Fitting a nanobody to a cupin domain

The target is a cupin type-2 domain-containing protein, and the site on it is mostly loops, edged by a few strands. Prolines and aromatic rings lie among charged side chains and exposed backbone, so a binder has to cover greasy surface without leaving polar groups stranded.

Target sequence: MDIIKNGAKPTAEGPADYFTGSVAINAPFQASEPARVGGATVSFQPAARTAWHTHPLGQTLIVTEGEGLVQEWGKEAQVISKGDIIWIRPGVKHWHGASSTCAMTHIAIAESLEGKAVDWLEHVSDEQYPQ

Starting nanobody sequence: QVQLQESGGGLVQAGGSLRLSCAASGSTSSIIITGWYRQAPGKLRELVAAINRRGITTYADSVKGRFTISRDNAKNTVYLQMNSLKAEDTAVYYCNAFSLTRSGFQDYWGQGTQVTVSS

This is the structural model for those sequences.
């Protein structure tokens, strides 16, 4: 059994290759074989967000603080807030992040398929971003 | 892929010092956090120190003021300077690197190095 105490790991910056704006990654974890689950707590400053992406086995988001947005390609963005649980189906192109006015924090959990948990696509442009 | 090689463990008297090294090779630019864990027989593995890409450090309360984590970017090596060693510091010490790649998070471990503190 491994316990990652709150604050035991320093905050990491979300790389600009995969994020727009100020994004903090906390408590990243990866299960050992035969498990394939991994994740982190991710904090977004207002208007910060992921690139468009897909997950071969889907993604679970659990909002722990603030107000954010999630959007499937070709659909309207949806507001998400503290306590919400979001399931994104395998292969669905989407993004998530903070609203334009409010920071947001969520836990992200995904499983790897043959060593891959995510396929990162293009950044969400200011024109695509609501507001 | 990232490979981690620890070195610097050994036997030391209480009050003494050791410096552990963790040399990283392979795709080291994807590493976002490097840390040192330790595990003694019958105990949980604990994170004792960690450092991010910007050099921000964290420490377990049990080692604050005695241990210092540092990084040499030119050598892709992370160090753990362990001073004022106590018997309770006796453990296998493991280097860990967390990477964020195009495929997601990847978690890499070294094989561990034994530190034994004698009275």
């Amino acid at each position: 059994m491994d316990i990652i105490k709150n604050g035991a790991k320093p905050t990491a910056e979300g790389p600009a290759d995969y994020f727009t704006g100020s994004v903090a990654i906390n408590a990243p974890f990866q299960a050992s074989e035969p498990a394939r689950v991994g994740g982190a707590t991710v904090s977004f400053q207002p208007a910060a967000r992921t690139a468009w992406h897909t997950h071969p086995l889907g993604q679970t988001l659990i909002v722990t603080e603030g107000e954010g947005l999630v959007q499937e390609w070709g659909k309207e963005a949806q507001v998400i807030s503290k306590g919400d649980i979001i399931w994104i189906r395998p292969g669905v192109k989407h993004w998530h992040g903070a609203s334009s006015t409010c920071a947001m924090t969520h836990i992200a959990i995904a499983e790897s398929l043959e060593g891959k948990a995510v396929d990162w696509l293009e950044h969400v442009s200011d024109e695509q971003y609501p507001q | 892929q990232v490979q981690l090689q620890e070195s610097g463990g050994g036997l030391v008297q209480a009050g003494g010092s050791l410096r552990l090294s963790c040399a990283a090779s392979g795709s080291t630019s994807s590493i976002i956090i490097t840390g040192w864990y330790r595990q003694a027989p019958g105990k949980l593995r604990e994170l004792v120190a960690a450092i991010n890409r910007r050099g921000i450090t964290t420490y377990a309360d049990s080692v604050k003021g005695r241990f210092t984590i540092s990084r040499d970017n030119a050598k892709n090596t992370v160090y753990l300077q362990m001073n004022s060693l106590k018997a309770e510091d006796t453990a296998v010490y493991y280097c860990n690197a967390f990477s964020l790649t195009r495929s997601g998070f990847q978690d890499y471990w070294g094989q561990g190095t034994q530190v034994t503190v004698s009275s």

Every structure and outcome here comes from computation, not from measured affinities. Residues are numbered sequentially along each chain, without an antibody numbering scheme. Substitutions are always in the binder, and each design is compared with the parent sequence, meaning the best one so far.

1. G104, in CDR3, only grazes the target's V118. Is G104→F positive, negative or null for affinity? Strongly negative, by prediction. The ring reaches target G38, G39, A110 and A117, but binder R102 loses its hold on target Y18 and ends up near the like charge of target K116. Making room for the ring probably distorts the loop.

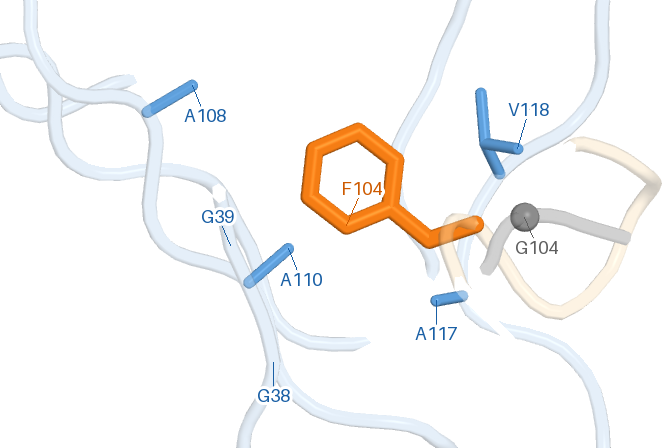
G104→F near target G38, G39, A110 and A117, with the old side chain gray, the new one orange and target residues blue. Here and below, any dashes link polar atoms that lie close in one sampled model; the text goes by what most predictions agree on, which may be fewer bonds.

2. Binder F98 rests against target P28, F29 and Q30, while S103 touches target K116 and pairs backbones with A117. How would a version with F98→L + S103→D compare? Its predicted affinity is lower. D103 keeps the serine's contacts, but L98 reaches only P28, which binder I33 and F105 now leave. Thinner packing is a plausible cause, though neither substitution is tested alone.

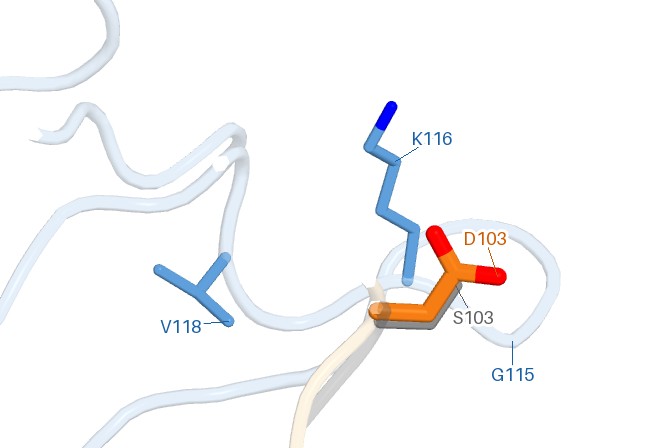
S103→D beside target G115, K116 and V118.

3. I32, in CDR1, touches target A12, and T101, in CDR3, brushes target Y18 and W120. What does I32→L + T101→D do to complex formation? It is predicted to favor it. L32 extends to target P15, and the backbone of D101 hydrogen-bonds to W120, which binder R102 now leans against too. Either substitution could be responsible, and both enter the parent sequence.

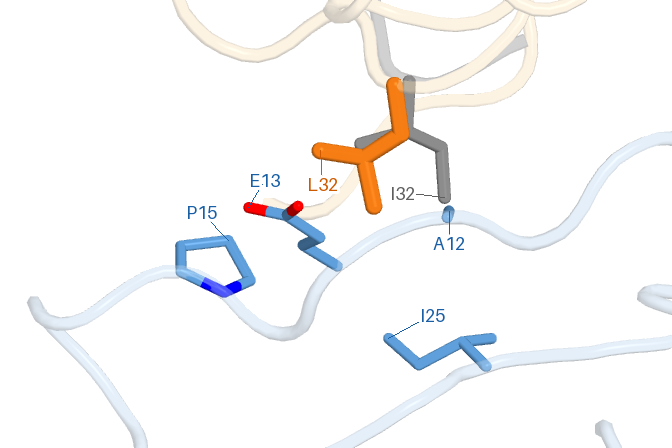
I32→L among target A12, E13, P15 and I25.

4. In CDR2, I56 skims target P10, while T58 sits against target A8 and P10 and hydrogen-bonds to the A8 backbone. How does I56→R + T58→E rate for affinity? Negative, the prediction says. R56 finds no stable partner. E58 trades the A8 bond for one to the backbone of target T11, and binder N52 loses its own bond there. The pair seems to upset an existing network.

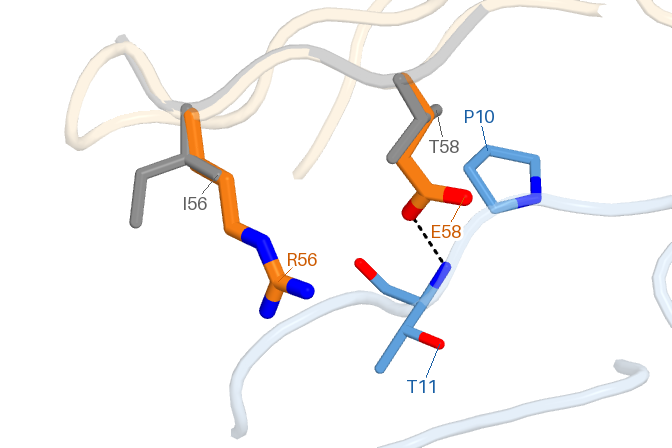
I56→R + T58→E near target P10 and T11, with the old binder overlaid on the new pose.

5. Binder Q106 has only glancing contact with target G115. If a design differs from the parent sequence just by Q106→F, how does it compare? Predicted affinity is roughly unchanged. The ring settles against G115 while binder F105 slips off target A40, perhaps an even trade. The parent sequence keeps Q106.

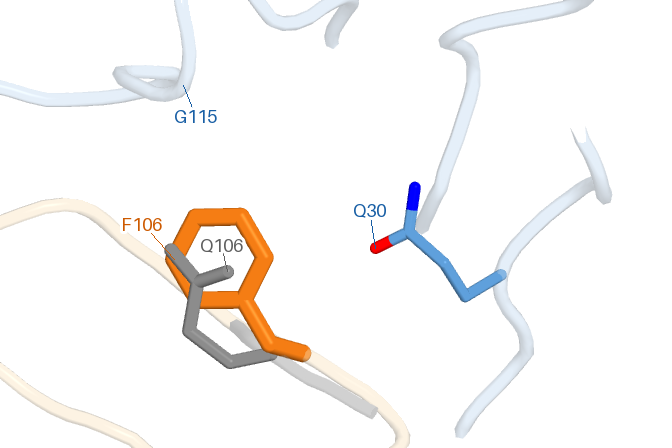
Q106→F with target Q30 and G115.

6. D107, late in CDR3, lies against target Q30. What follows from D107→N? Complex formation is predicted to be unaffected. N107 draws back from Q30, while binder I56 and T58 gain contact with target P10 and K9. The charge at 107 appears dispensable in this setting, and the parent sequence stands.

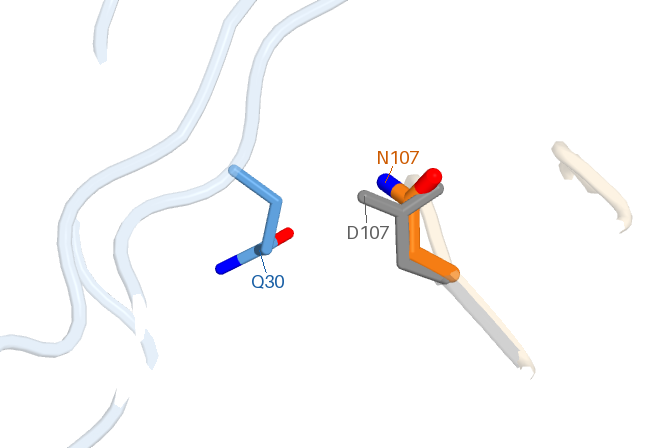
D107→N next to target Q30.

7. Binder S103 touches target K116 and now pairs backbones with both A117 and V118. Would S103→G help affinity, hurt it or do neither? It is predicted to hurt. Glycine retains only the A117 bond, and binder R102 stops leaning on target W120. Removing the side chain probably loosens a segment that must hold its shape to pair with the target.

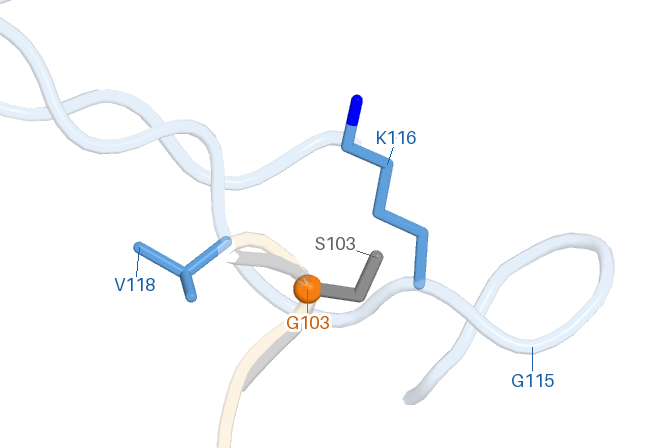
S103→G alongside target G115, K116 and V118.

8. F105, in CDR3, covers target I25, G39 and A40. Where would a version with only F105→L stand? Higher in predicted affinity. L105 meets target P28 instead, while binder I33 regains P28, F98 regains target F29 and I56 settles onto target P10. The smaller side chain may let its neighbors seat better. L105 is carried forward.

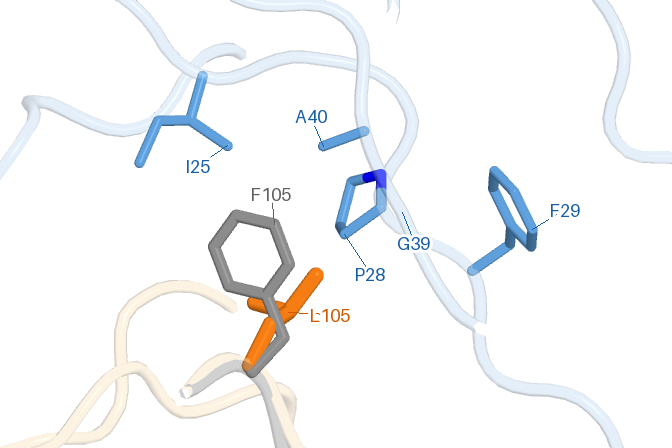
F105→L amid target I25, P28, F29, G39 and A40.

9. Binder I51 hardly reaches target P10, whereas R102 lies against target Y18 and W120 and hydrogen-bonds with each. How does I51→G + R102→P affect complex formation? The prediction is unfavorable. G51 stays at the margin, and P102 loses the arginine's bonds and close packing. Proline has neither a backbone NH nor a long polar side chain, which could explain the result, though glycine may also weaken the strand leading into CDR2.

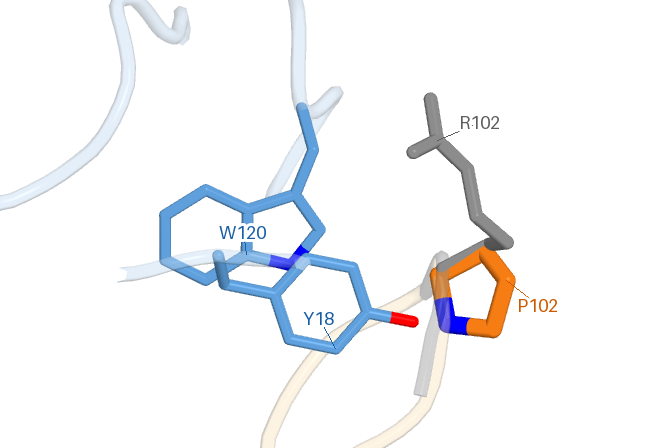
R102→P facing target Y18 and W120.

10. Binder L32 spans target A12 and P15, and T58 holds target A8 and P10. Is L32→M + T58→H positive, negative or null? Predicted affinity falls steeply. M32 exchanges P15 for target I25. H58 keeps the bond to the A8 backbone but leaves P10, as does binder I56. Uncovering these prolines may be the cost, but the shares of the substitutions cannot be separated.

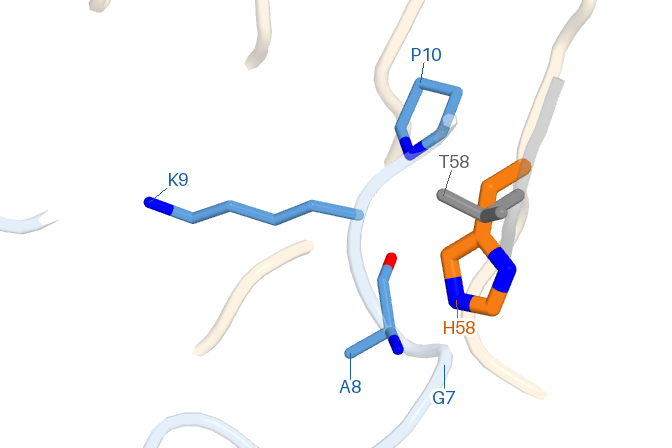
T58→H along target G7, A8, K9 and P10.

11. The backbone of binder D101 hydrogen-bonds to target W120, and L105 touches target P28. Imagine D101→F + L105→I: how does it compare? Far lower in predicted affinity. F101 lacks the bond and merely brushes target Y18 and W120, while I105 makes only faint contacts around P28. A ring at 101, or branching close to the backbone at 105, may change how CDR3 lies.

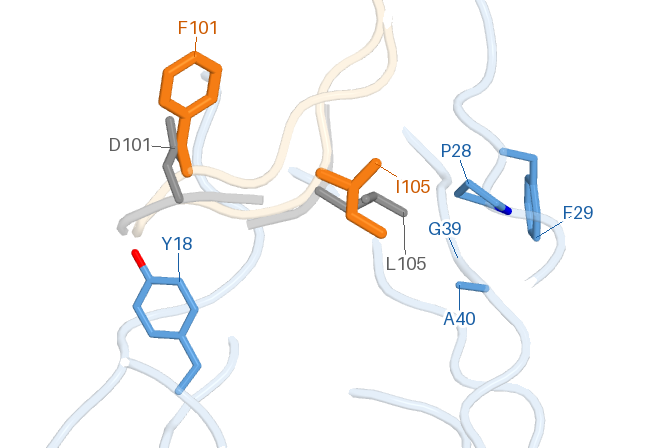
D101→F + L105→I with target Y18, P28, F29, G39 and A40.

12. In CDR2, A50 and N52 both touch target P10, and N52 hydrogen-bonds to the backbone of target T11. What is the outlook for the complex with A50→I + N52→Y? It is predicted to be strongly disfavored. Both larger residues still meet P10, but the T11 bond goes, and framework L47 of the binder parts from target A8 and K9. The added bulk likely pushes this stretch of target away.

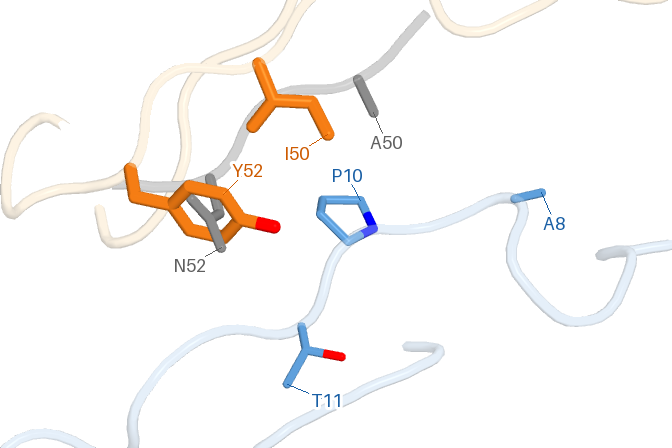
A50→I + N52→Y around target A8, P10 and T11.

13. Binder D101 bonds through its backbone to target W120, and D107 rests on target Q30. How would you rate D101→Y + D107→G? The predicted effect is heavily negative. Y101 loses the W120 bond, and new hydrogen bonds from binder Q106 and the G107 backbone to Q30 do not compensate. The echo of design 11 casts suspicion on aromatics at 101, although each comes with a second substitution.

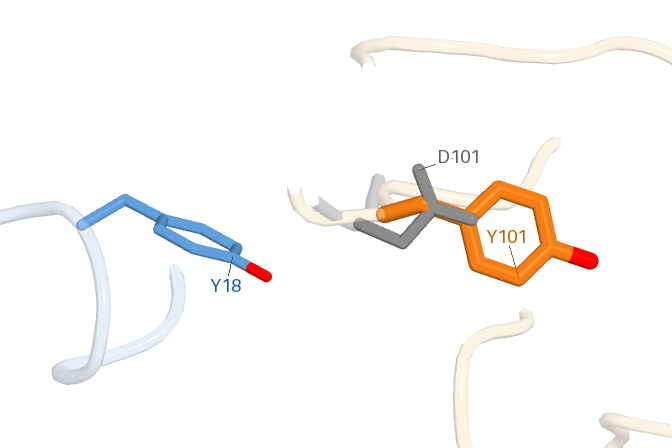
D101→Y near target Y18.

14. I33, in CDR1, bridges target P10, A12 and P28, and L105 also touches P28. How would a binder with I33→L + L105→F compare? Its expected affinity is much lower. L33 keeps only P10, and F105 returns to target I25, G39 and A40, so both leave P28. Binder L47 also loses target A8 and K9. Undoing design 8 presumably explains part of the drop, and leucine's different shape at 33 may add to it.

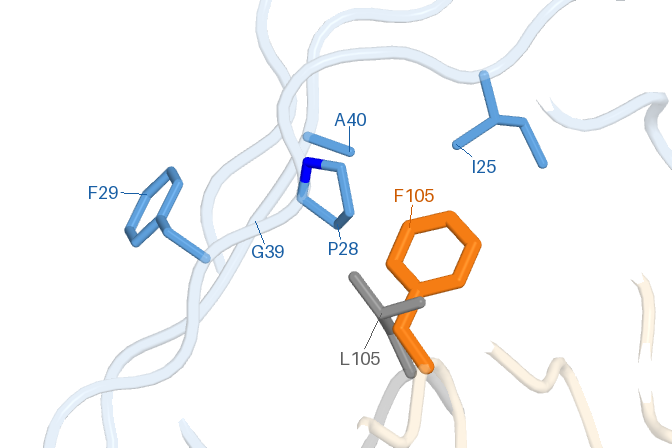
L105→F among target I25, P28, F29, G39 and A40.

15. Binder Q106 grazes target Q30 and G115, and D107 lies against Q30. What does Q106→F + D107→E mean for complex formation? It is predicted to be favored. F106 now reaches target S112 and K116, while E107 keeps the Q30 contact and adds a hydrogen bond from its backbone. Q106→F was neutral in design 5, so the gain may depend on E107, on the L105 acquired since, or on both. The pair joins the parent sequence.

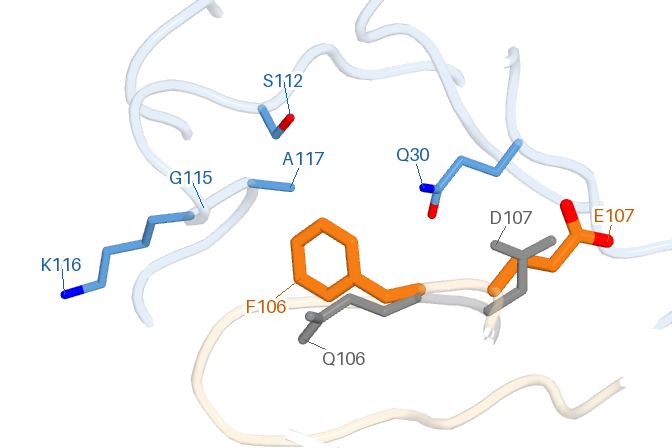
Q106→F + D107→E with target Q30, S112, G115, K116 and A117.

16. Binder D101 still makes its backbone bond to target W120. Is D101→N positive, negative or null? Null, most likely, going by the prediction. Asparagine preserves the bond, although binder F106 loses touch with target K116. Compact, polar character seems to matter more here than charge. The parent sequence retains D101.

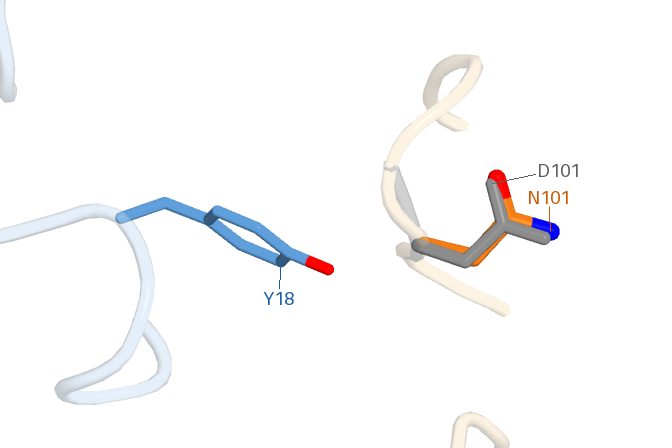
D101→N beside target Y18.

17. Binder L32 touches target A12 and P15, and G104 just skims target A117 and V118. How would a version with L32→I + G104→E compare? Far lower in predicted affinity. I32 gives up P15. E104 contacts target K116, A117 and V118 and bonds to the A117 backbone, but binder S103 loses its pairing with A117, and D101 and R102 lose their bonds to target W120. As in design 1, a side chain at 104 appears to rearrange the loop, though the reversal at 32 may contribute.

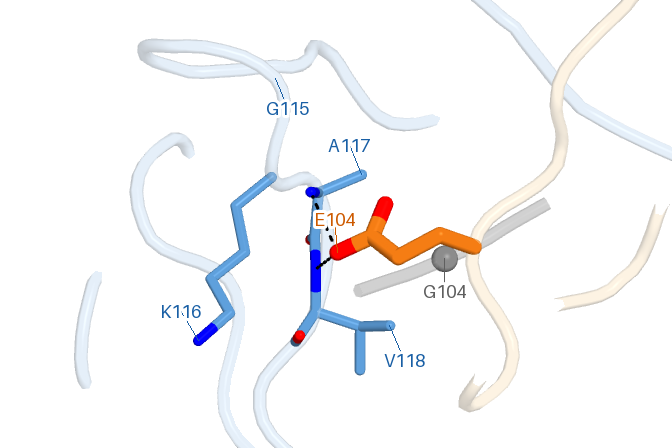
L32→I + G104→E at position 104, next to target G115, K116, A117 and V118.

The best overall is design 15, carrying I32→L + T101→D + F105→L + Q106→F + D107→E. It is predicted to bind far better than the start, and its interface is modelled with confidence.

Final nanobody sequence: QVQLQESGGGLVQAGGSLRLSCAASGSTSSILITGWYRQAPGKLRELVAAINRRGITTYADSVKGRFTISRDNAKNTVYLQMNSLKAEDTAVYYCNAFSLDRSGLFEYWGQGTQVTVSS

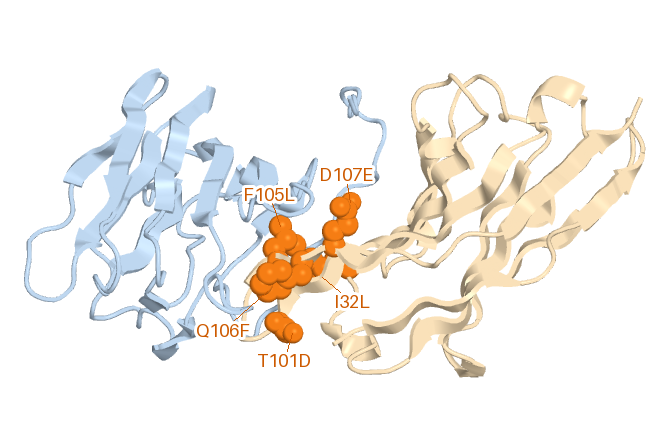
The whole final complex, with the target pale blue, the binder pale orange and side chains that differ from the start as orange spheres.

What does this target want from a binder? Along its N-terminal loop, the predictions favor close-fitting hydrophobic side chains: binder L32 over target A12 and P15, I33 between P10 and P28, and A50 and I56 against P10. Compact polar N52 and T58 bond to that loop's backbone, and designs that put larger residues there fare worse. Binder L47 covers target A8 and K9, while R45 and R54 form salt bridges with target D2 and E13, though these positions and L100 are never varied.

In CDR3, the predictions favor aromatic F98 over target P28 and F29, with L100 against P15 and Y18. Aspartate or asparagine at 101, arginine at 102 and serine at 103 support the hydrogen bonds to target Y18, A117, V118 and W120. Leucine beats phenylalanine at 105, even though it has no firm contact in the final model, and F106 with E107 engages target S112, K116 and Q30.

The predictions argue against glycine at 103 and against replacing the glycine at 104 with a large residue. Less certainly, since these come in paired substitutions, they disfavor aromatics at 101 and proline at 102. New contacts tend to be a poor bargain when they displace the hydrogen bonds that already align the two backbones.